# Substitutions in a nanobody designed against ribosomal protein uL29

The target was the bacterial large ribosomal subunit protein uL29.

Target sequence: MKIHEIKELNTEDLIKQIAEEEKNLVDLRFAHQLKQLTNTSKLKTAKKDIAKLKTVLKERETAERKQANATKAEGENA

Starting nanobody, numbered sequentially along the chain: QVQLQESGGGLVQAGGSLRLSCAASGRSSHPYRMGWYRQAPGKERELVATISYLGATNYADSVRGRFTIARDNAKNTVYLQMNSLNPEDTAVYYCNAGFSSSPYGRPTHYWGQGTQVTVSS

Here is the predicted structure of the unmutated complex.
Amino acid sequence: MKIHEIKELNTEDLIKQIAEEEKNLVDLRFAHQLKQLTNTSKLKTAKKDIAKLKTVLKERETAERKQANATKAEGENA
Amino acid sequence: QVQLQESGGGLVQAGGSLRLSCAASGRSSHPYRMGWYRQAPGKERELVATISYLGATNYADSVRGRFTIARDNAKNTVYLQMNSLNPEDTAVYYCNAGFSSSPYGRPTHYWGQGTQVTVSS
Repeated sequence: MKIHEIKELNTEDLIKQIAEEEKNLVDLRFAHQLKQLTNTSKLKTAKKDIAKLKTVLKERETAERKQANATKAEGENA
Repeated sequence: QVQLQESGGGLVQAGGSLRLSCAASGRSSHPYRMGWYRQAPGKERELVATISYLGATNYADSVRGRFTIARDNAKNTVYLQMNSLNPEDTAVYYCNAGFSSSPYGRPTHYWGQGTQVTVSS
């Protein structure tokens, strides 16, 4: 996935996509270990996609923290 | 909608331990943030601990070093390990789960029914 496509996901869908890609990676690792994976570049692609997705999520976590500090918006939880 | 099911509360002697659990259901997505809050009689509800989907934690100063928050993202479940309990930890403990549908907006929060934790001296 391209980074601009990832940034269009809302945070809920972003997290869902991370979970789906992590499950896909587990399946690919098992297939590779059993020598049944014919296209091993899929492992690298899955790892890169997970890394991109987590990077965008981390950026959103950082932005949320900065916004909360500036406005003290987290007070609605307390 | 989202339902939060809490468990693990009860009565324990000072110095003891309890482990709280809370599972979120009703959505196919995972909470952006989960956490525990508590409310003692006559006091306002206060933050105890939170944990993000990526594992970033935050603790109230009064529980730091004694309580540990963890989550199992596959089960949408958050845990609070409470060690070295003292009578001041007595409260109703509430599970909280936050979902965000916007990259930069406020999350929508859901609350559990609460579980009583009582620490006797």

All structures and outcomes were computational predictions, and none was tested experimentally.

1. L54K+Y104Q altered CDR2 and CDR3 of the starting design, the first reference, which had no reliable pose from which to assign contacts. The mutant was predicted to be the weaker binder. It also lacked a dependable pose, so contacts offered no explanation.

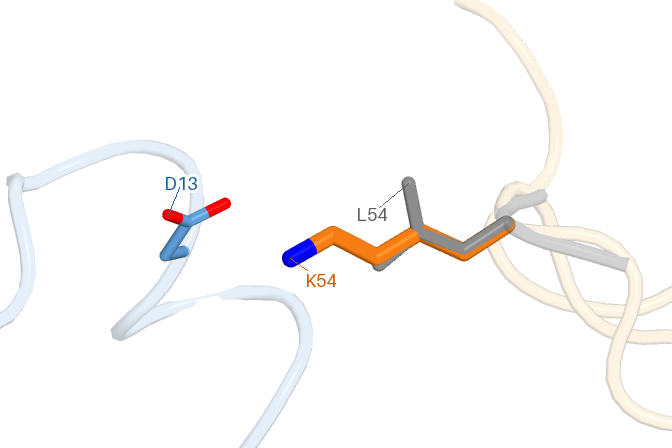
L54K near target Asp13, with the old binder laid onto the new pose (old side chain gray, new orange, target residues blue). Here and below, any dashes link polar atoms that lie close in one sampled model; only those that persist from model to model count as bonds in the text.

2. A56S replaced a CDR2 alanine whose contacts were likewise undefined. The predicted effect on binding was favorable, and the mutant became the reference. A pose emerged in which Ser56 grazed target Glu61 and Arg65. A hydroxyl may suit these charged neighbors, although such light contact hardly explained the gain.

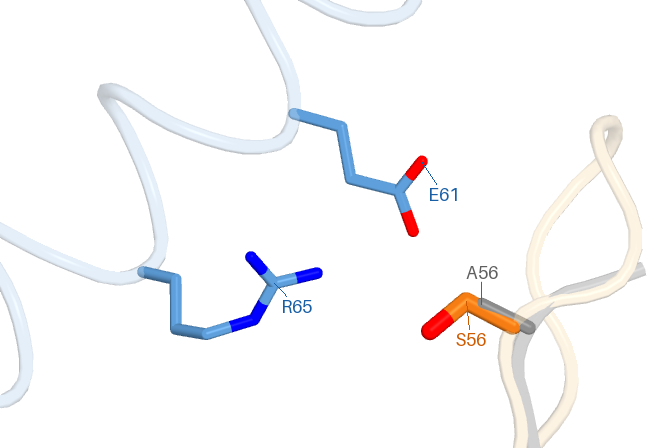
A56S with target Glu61 and Arg65.

3. S29F removed a CDR1 serine that lay against target Glu12 and hydrogen-bonded to it. The prediction for binding was unfavorable. No reliable pose remained, possibly because a bulky ring without a hydrogen-bond donor was a poor partner for the carboxylate.

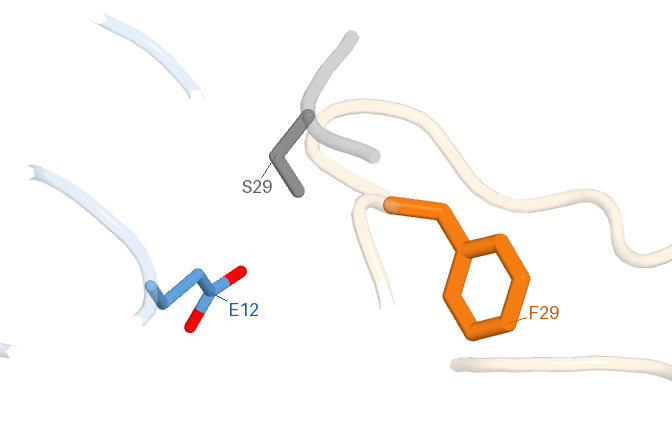
S29F with target Glu12.

4. S28G+S102N changed two serines, one in CDR1 brushing target Lys16 and one in CDR3 brushing target Asn10 and Thr11. The pair was about neutral for predicted binding and was not retained. Gly28 and Asn102 kept the same faint contacts, suggesting that neither side chain contributed much.

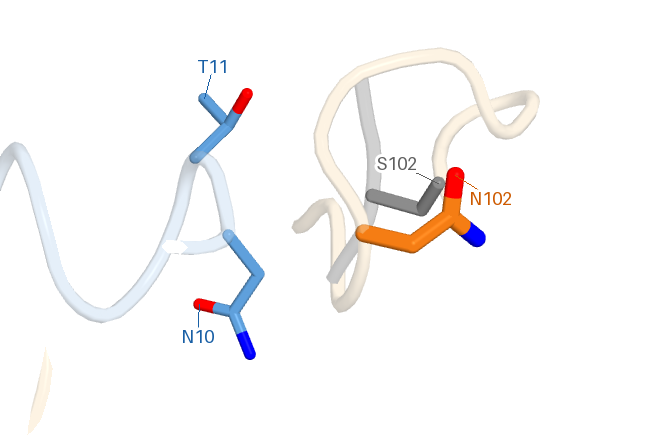
S102N with target Asn10 and Thr11.

5. Y32L replaced a CDR1 tyrosine that contacted target Thr11, Ile15, Leu57, Glu61 and Glu64 and hydrogen-bonded to Glu64. A gain of affinity was predicted, and the mutant became the reference. Leu32 gave up Leu57 and the hydrogen bond but kept the other contacts. Binder Arg33 now met target Glu64, while binder Ser52 packed against target Glu61 and binder Tyr53 formed a backbone hydrogen bond to it. The smaller nonpolar side chain probably let these neighbors settle closer.

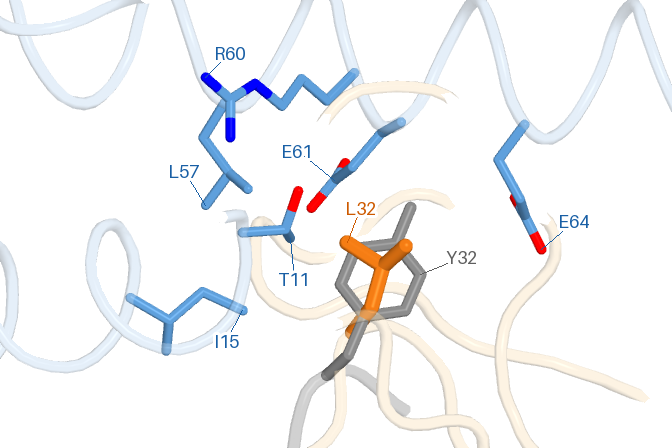
Y32L with target Thr11, Ile15, Leu57, Arg60, Glu61 and Glu64.

6. R27D reversed the charge of a CDR1 arginine that formed a salt bridge with target Glu12. The mutant was a much weaker binder in the prediction. Asp27 made no persistent contact, and binder Ser102 lost a backbone hydrogen bond to target Thr11, although binder Arg33 gained one to the backbone of target Glu61. Replacing attraction to Glu12 with repulsion was the likely cause.

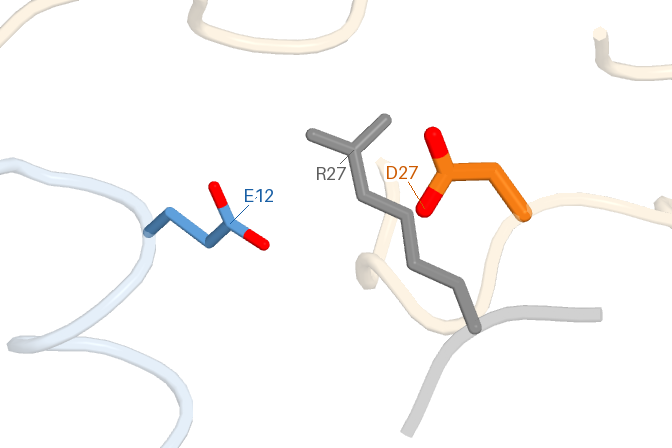
R27D with target Glu12.

7. L32N put an amide in place of the leucine that rested on target Thr11, Ile15, Glu61 and Glu64. The computed effect on binding was strongly detrimental. The pose shifted, Asn32 retained only Thr11, and binder Pro107 left target Glu64. Although similar in size, asparagine presumably could not supply the nonpolar surface that Ile15 favored.

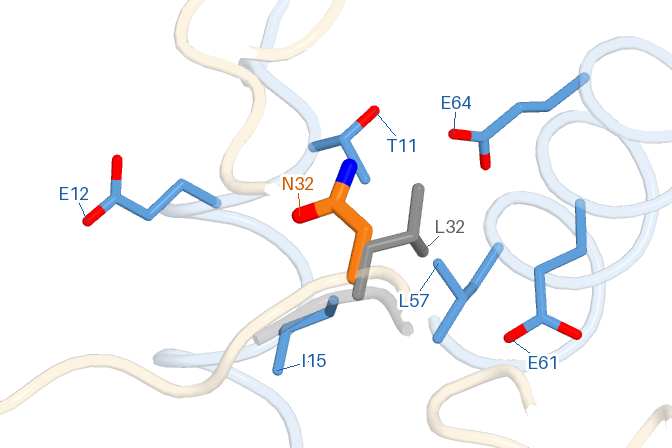
L32N with target Thr11, Ile15, Glu61 and Glu64.

8. Y53D replaced the CDR2 tyrosine that lay on target Ile15 and Leu57 and made a backbone hydrogen bond to Glu61. The predicted result was highly unfavorable. The mutant had no reliable pose, plausibly because a short, charged side chain could not cover this hydrophobic patch.

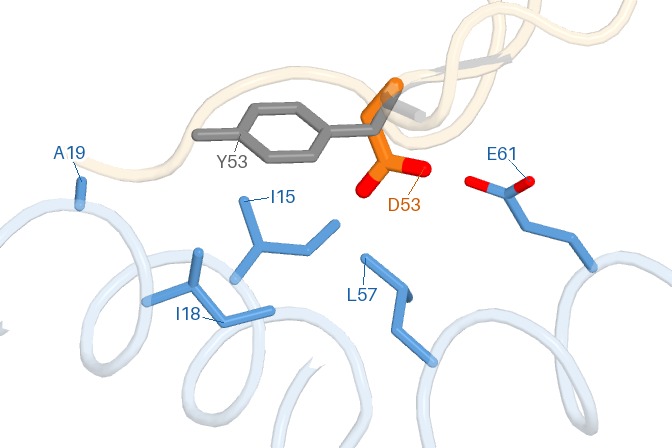
Y53D laid onto the earlier pose, with target Ile15, Leu57 and Glu61.

9. F99N+P103G changed two CDR3 residues, of which Phe99 had no lasting target contact and Pro103 rested against target Arg60. The combination was very unfavorable for modelled binding. No pose could be assigned with confidence. Losing an aromatic ring or a rigid proline may have loosened the loop, but the two effects could not be separated.

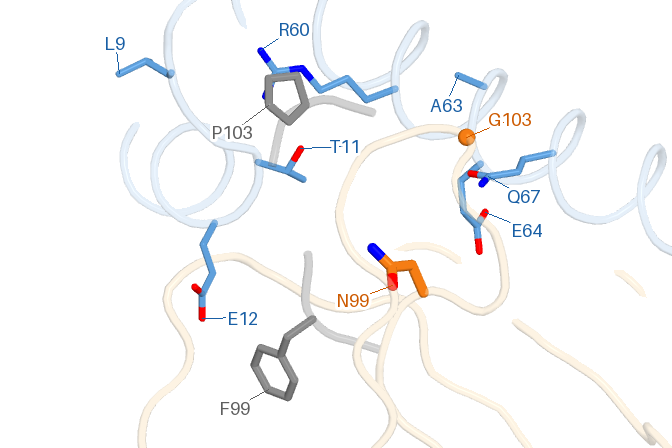
F99N+P103G laid onto the earlier pose, with target Thr11, Arg60 and Glu64.

10. N58D+P103R replaced a CDR2 asparagine that contacted target Arg65, along with the proline beside target Arg60. Affinity was predicted to rise, and both substitutions entered the reference. Asp58 only skimmed Arg65. Arg103 contacted target Glu8, Leu9 and Arg60, with a salt bridge to Glu8 and a backbone hydrogen bond to Thr11. Binder Ser102 gained a hydrogen bond between its backbone and that of target Thr11, and binder Tyr104 reached target Arg60. These contacts suggested a benefit from arginine's reach and charge, but neither substitution was tested alone.

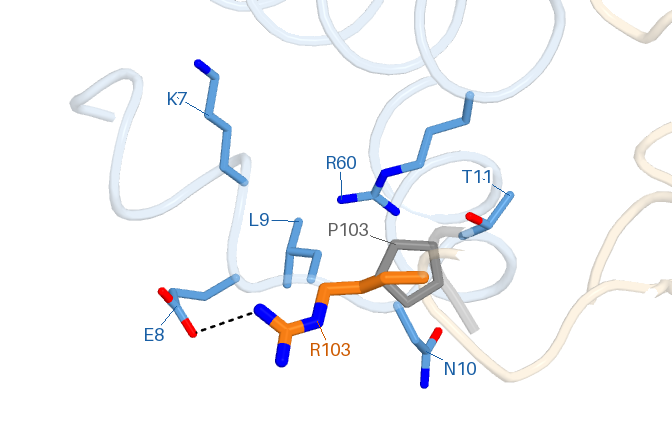
P103R with target Glu8, Leu9, Thr11 and Arg60.

11. L54W+T57D altered two CDR2 residues. Binder Leu54 had packed against target Lys54, Leu57, Lys58 and Glu61, with a backbone hydrogen bond to Glu61, while binder Thr57 had grazed target Arg65. The mutant was expected to bind far more weakly. It lacked a reliable pose. Tryptophan may have been too bulky for the site, though the added aspartate could also have been responsible.

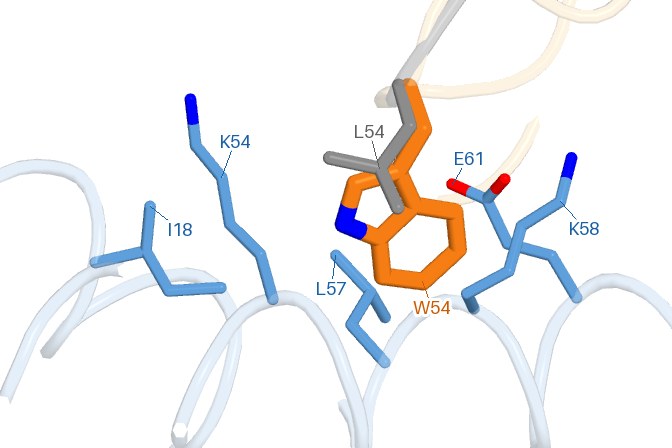
L54W laid onto the earlier pose, with target Lys54, Leu57, Lys58 and Glu61.

12. S52G removed a CDR2 side chain that touched target Glu61 and hydrogen-bonded to it. The effect on predicted binding was severely detrimental. Gly52 made little contact, and binder Tyr53 lost its backbone hydrogen bond to Glu61. Binder Arg33 moved its salt bridge from target Glu64 to Glu61, coming close to the like-charged target Arg65. The serine hydroxyl thus appeared to organize the surrounding polar contacts.

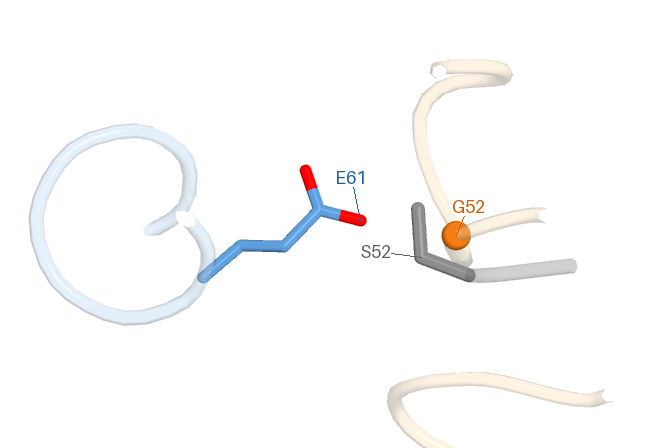
S52G with target Glu61.

13. Y53L exchanged the aromatic ring on target Ile15 and Leu57 for an aliphatic side chain. The binding prediction was markedly unfavorable. No dependable pose was found, suggesting that hydrophobicity alone was insufficient and that tyrosine's size or shape mattered.

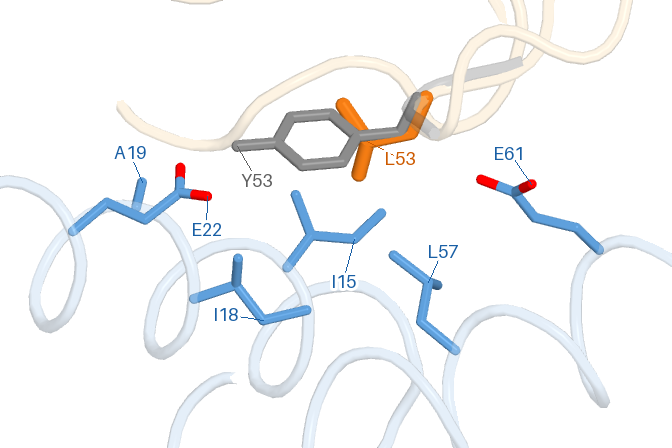
Y53L laid onto the earlier pose, with target Ile15, Leu57 and Glu61.

14. L32S shortened the side chain that spanned target Thr11, Ile15, Glu61 and Glu64. It was highly unfavorable for computed binding. Ser32 merely brushed Ile15, binder Arg33 lost its packing and salt bridge with target Glu64, and binder Tyr53 lost its backbone hydrogen bond to target Glu61. As with asparagine, too little nonpolar bulk probably remained to support the neighboring contacts.

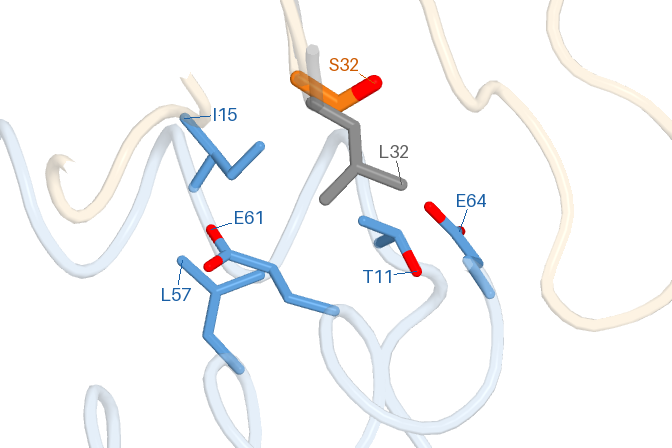
L32S with target Thr11, Ile15, Glu61 and Glu64.

15. L54Q introduced a polar side chain where leucine had contacted target Lys54, Leu57, Lys58 and Glu61. A loss of affinity was predicted. Gln54 kept all but the Lys58 contact, preserved the backbone hydrogen bond to Glu61 and added a hydrogen bond to the backbone of target Lys54. The new bond apparently did not compensate for poorer nonpolar packing.

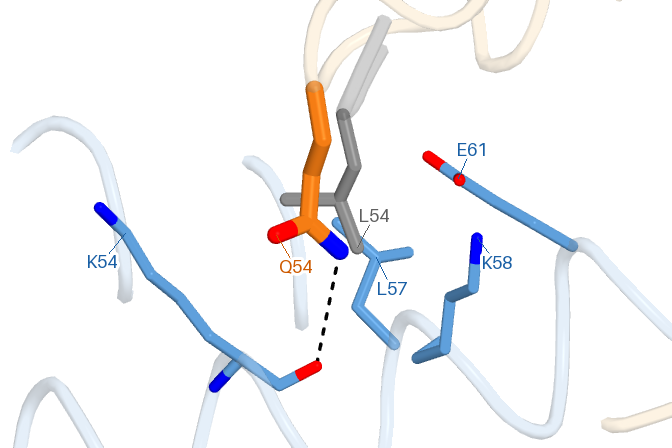
L54Q with target Lys54, Leu57, Lys58 and Glu61.

16. Y53T placed a small, branched residue where tyrosine had covered target Ile15 and Leu57. The mutant was modelled as a far weaker binder. Thr53 kept Leu57 and the backbone hydrogen bond to target Glu61 but lost Ile15. The pose shifted, and binder Leu32 left target Thr11. Together with the aspartate and leucine results, this suggested that a large ring was needed to span the patch.

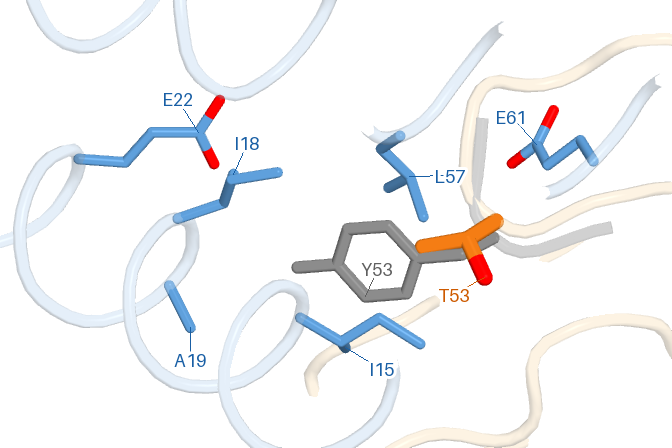
Y53T with target Ile15, Leu57 and Glu61.

17. L54A reduced the leucine lying against target Lys54, Leu57, Lys58 and Glu61 to a methyl group. The predicted effect on binding was sharply detrimental. The pose became uncertain. Alanine was probably too short to reach the target leucine and the aliphatic parts of the lysines, which glutamine had still partly covered.

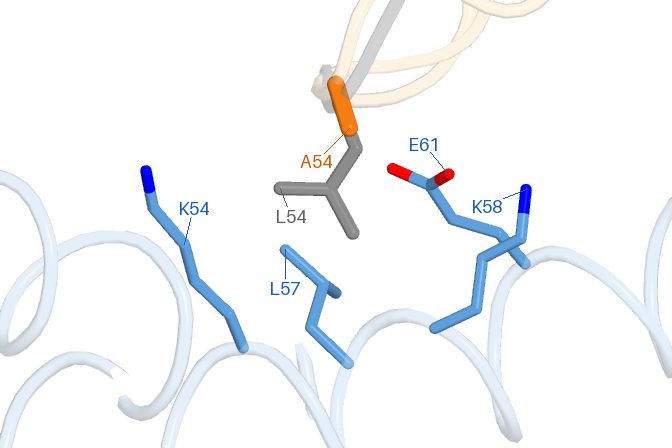
L54A laid onto the earlier pose, with target Lys54, Leu57, Lys58 and Glu61.

18. H30S replaced a CDR1 histidine that rested against target Ile15. Essentially no effect on binding was predicted, and the reference was kept. Ser30 touched Ile15 only lightly, perhaps at little cost because binder Leu32 and Tyr53 also covered that residue.

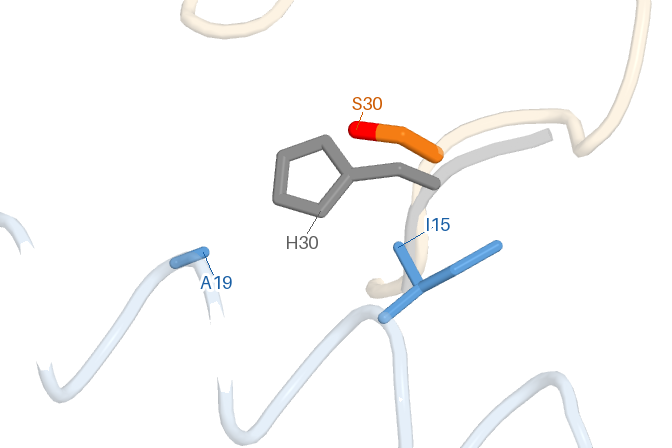
H30S with target Ile15 and Ala19.

The best design carried Y32L+A56S+N58D+P103R. It had a confidently modelled interface and was predicted to bind far better than the starting nanobody.

Final sequence: QVQLQESGGGLVQAGGSLRLSCAASGRSSHPLRMGWYRQAPGKERELVATISYLGSTDYADSVRGRFTIARDNAKNTVYLQMNSLNPEDTAVYYCNAGFSSSRYGRPTHYWGQGTQVTVSS

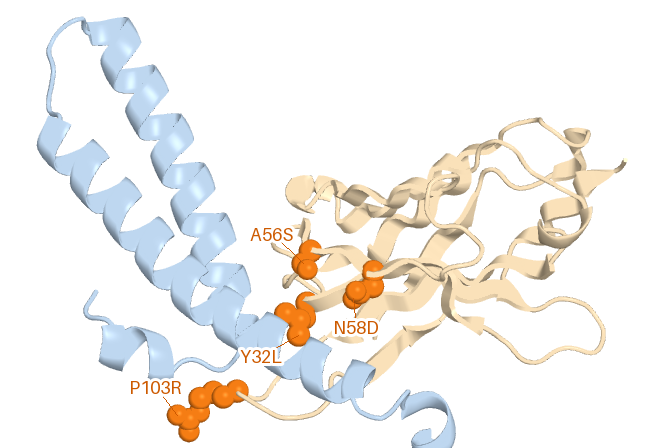
The final complex, with the target pale blue, the binder pale orange and side chains differing from the start as orange spheres.

Overall, the predictions favored well-fitted hydrophobic cover of the target's helical surface around Ile15 and Leu57. This came from a medium-sized nonpolar residue at binder position 32, tyrosine at 53 and leucine at 54.

Around this patch, they favored complementary partners for the target's charged residues. Binder Arg27 and Ser29 engaged target Glu12, binder Ser52 engaged target Glu61, and binder Ser56 hydrogen-bonded to target Arg65 in the final model. Binder Arg33 and Arg103 paired with target Glu64 and Glu8, respectively, although neither contribution was isolated. CDR3 residues 100 to 103 added backbone hydrogen bonds along target Asn10 to Glu12. Binder positions 28, 30 and 102 tolerated the substitutions tried.

The predictions disfavored small or polar replacements for binder Leu32 and Leu54, loss of the ring at 53, loss of the hydroxyl at 52, and an acidic residue at 27 or a bulky hydrophobic one at 29, both facing target Glu12.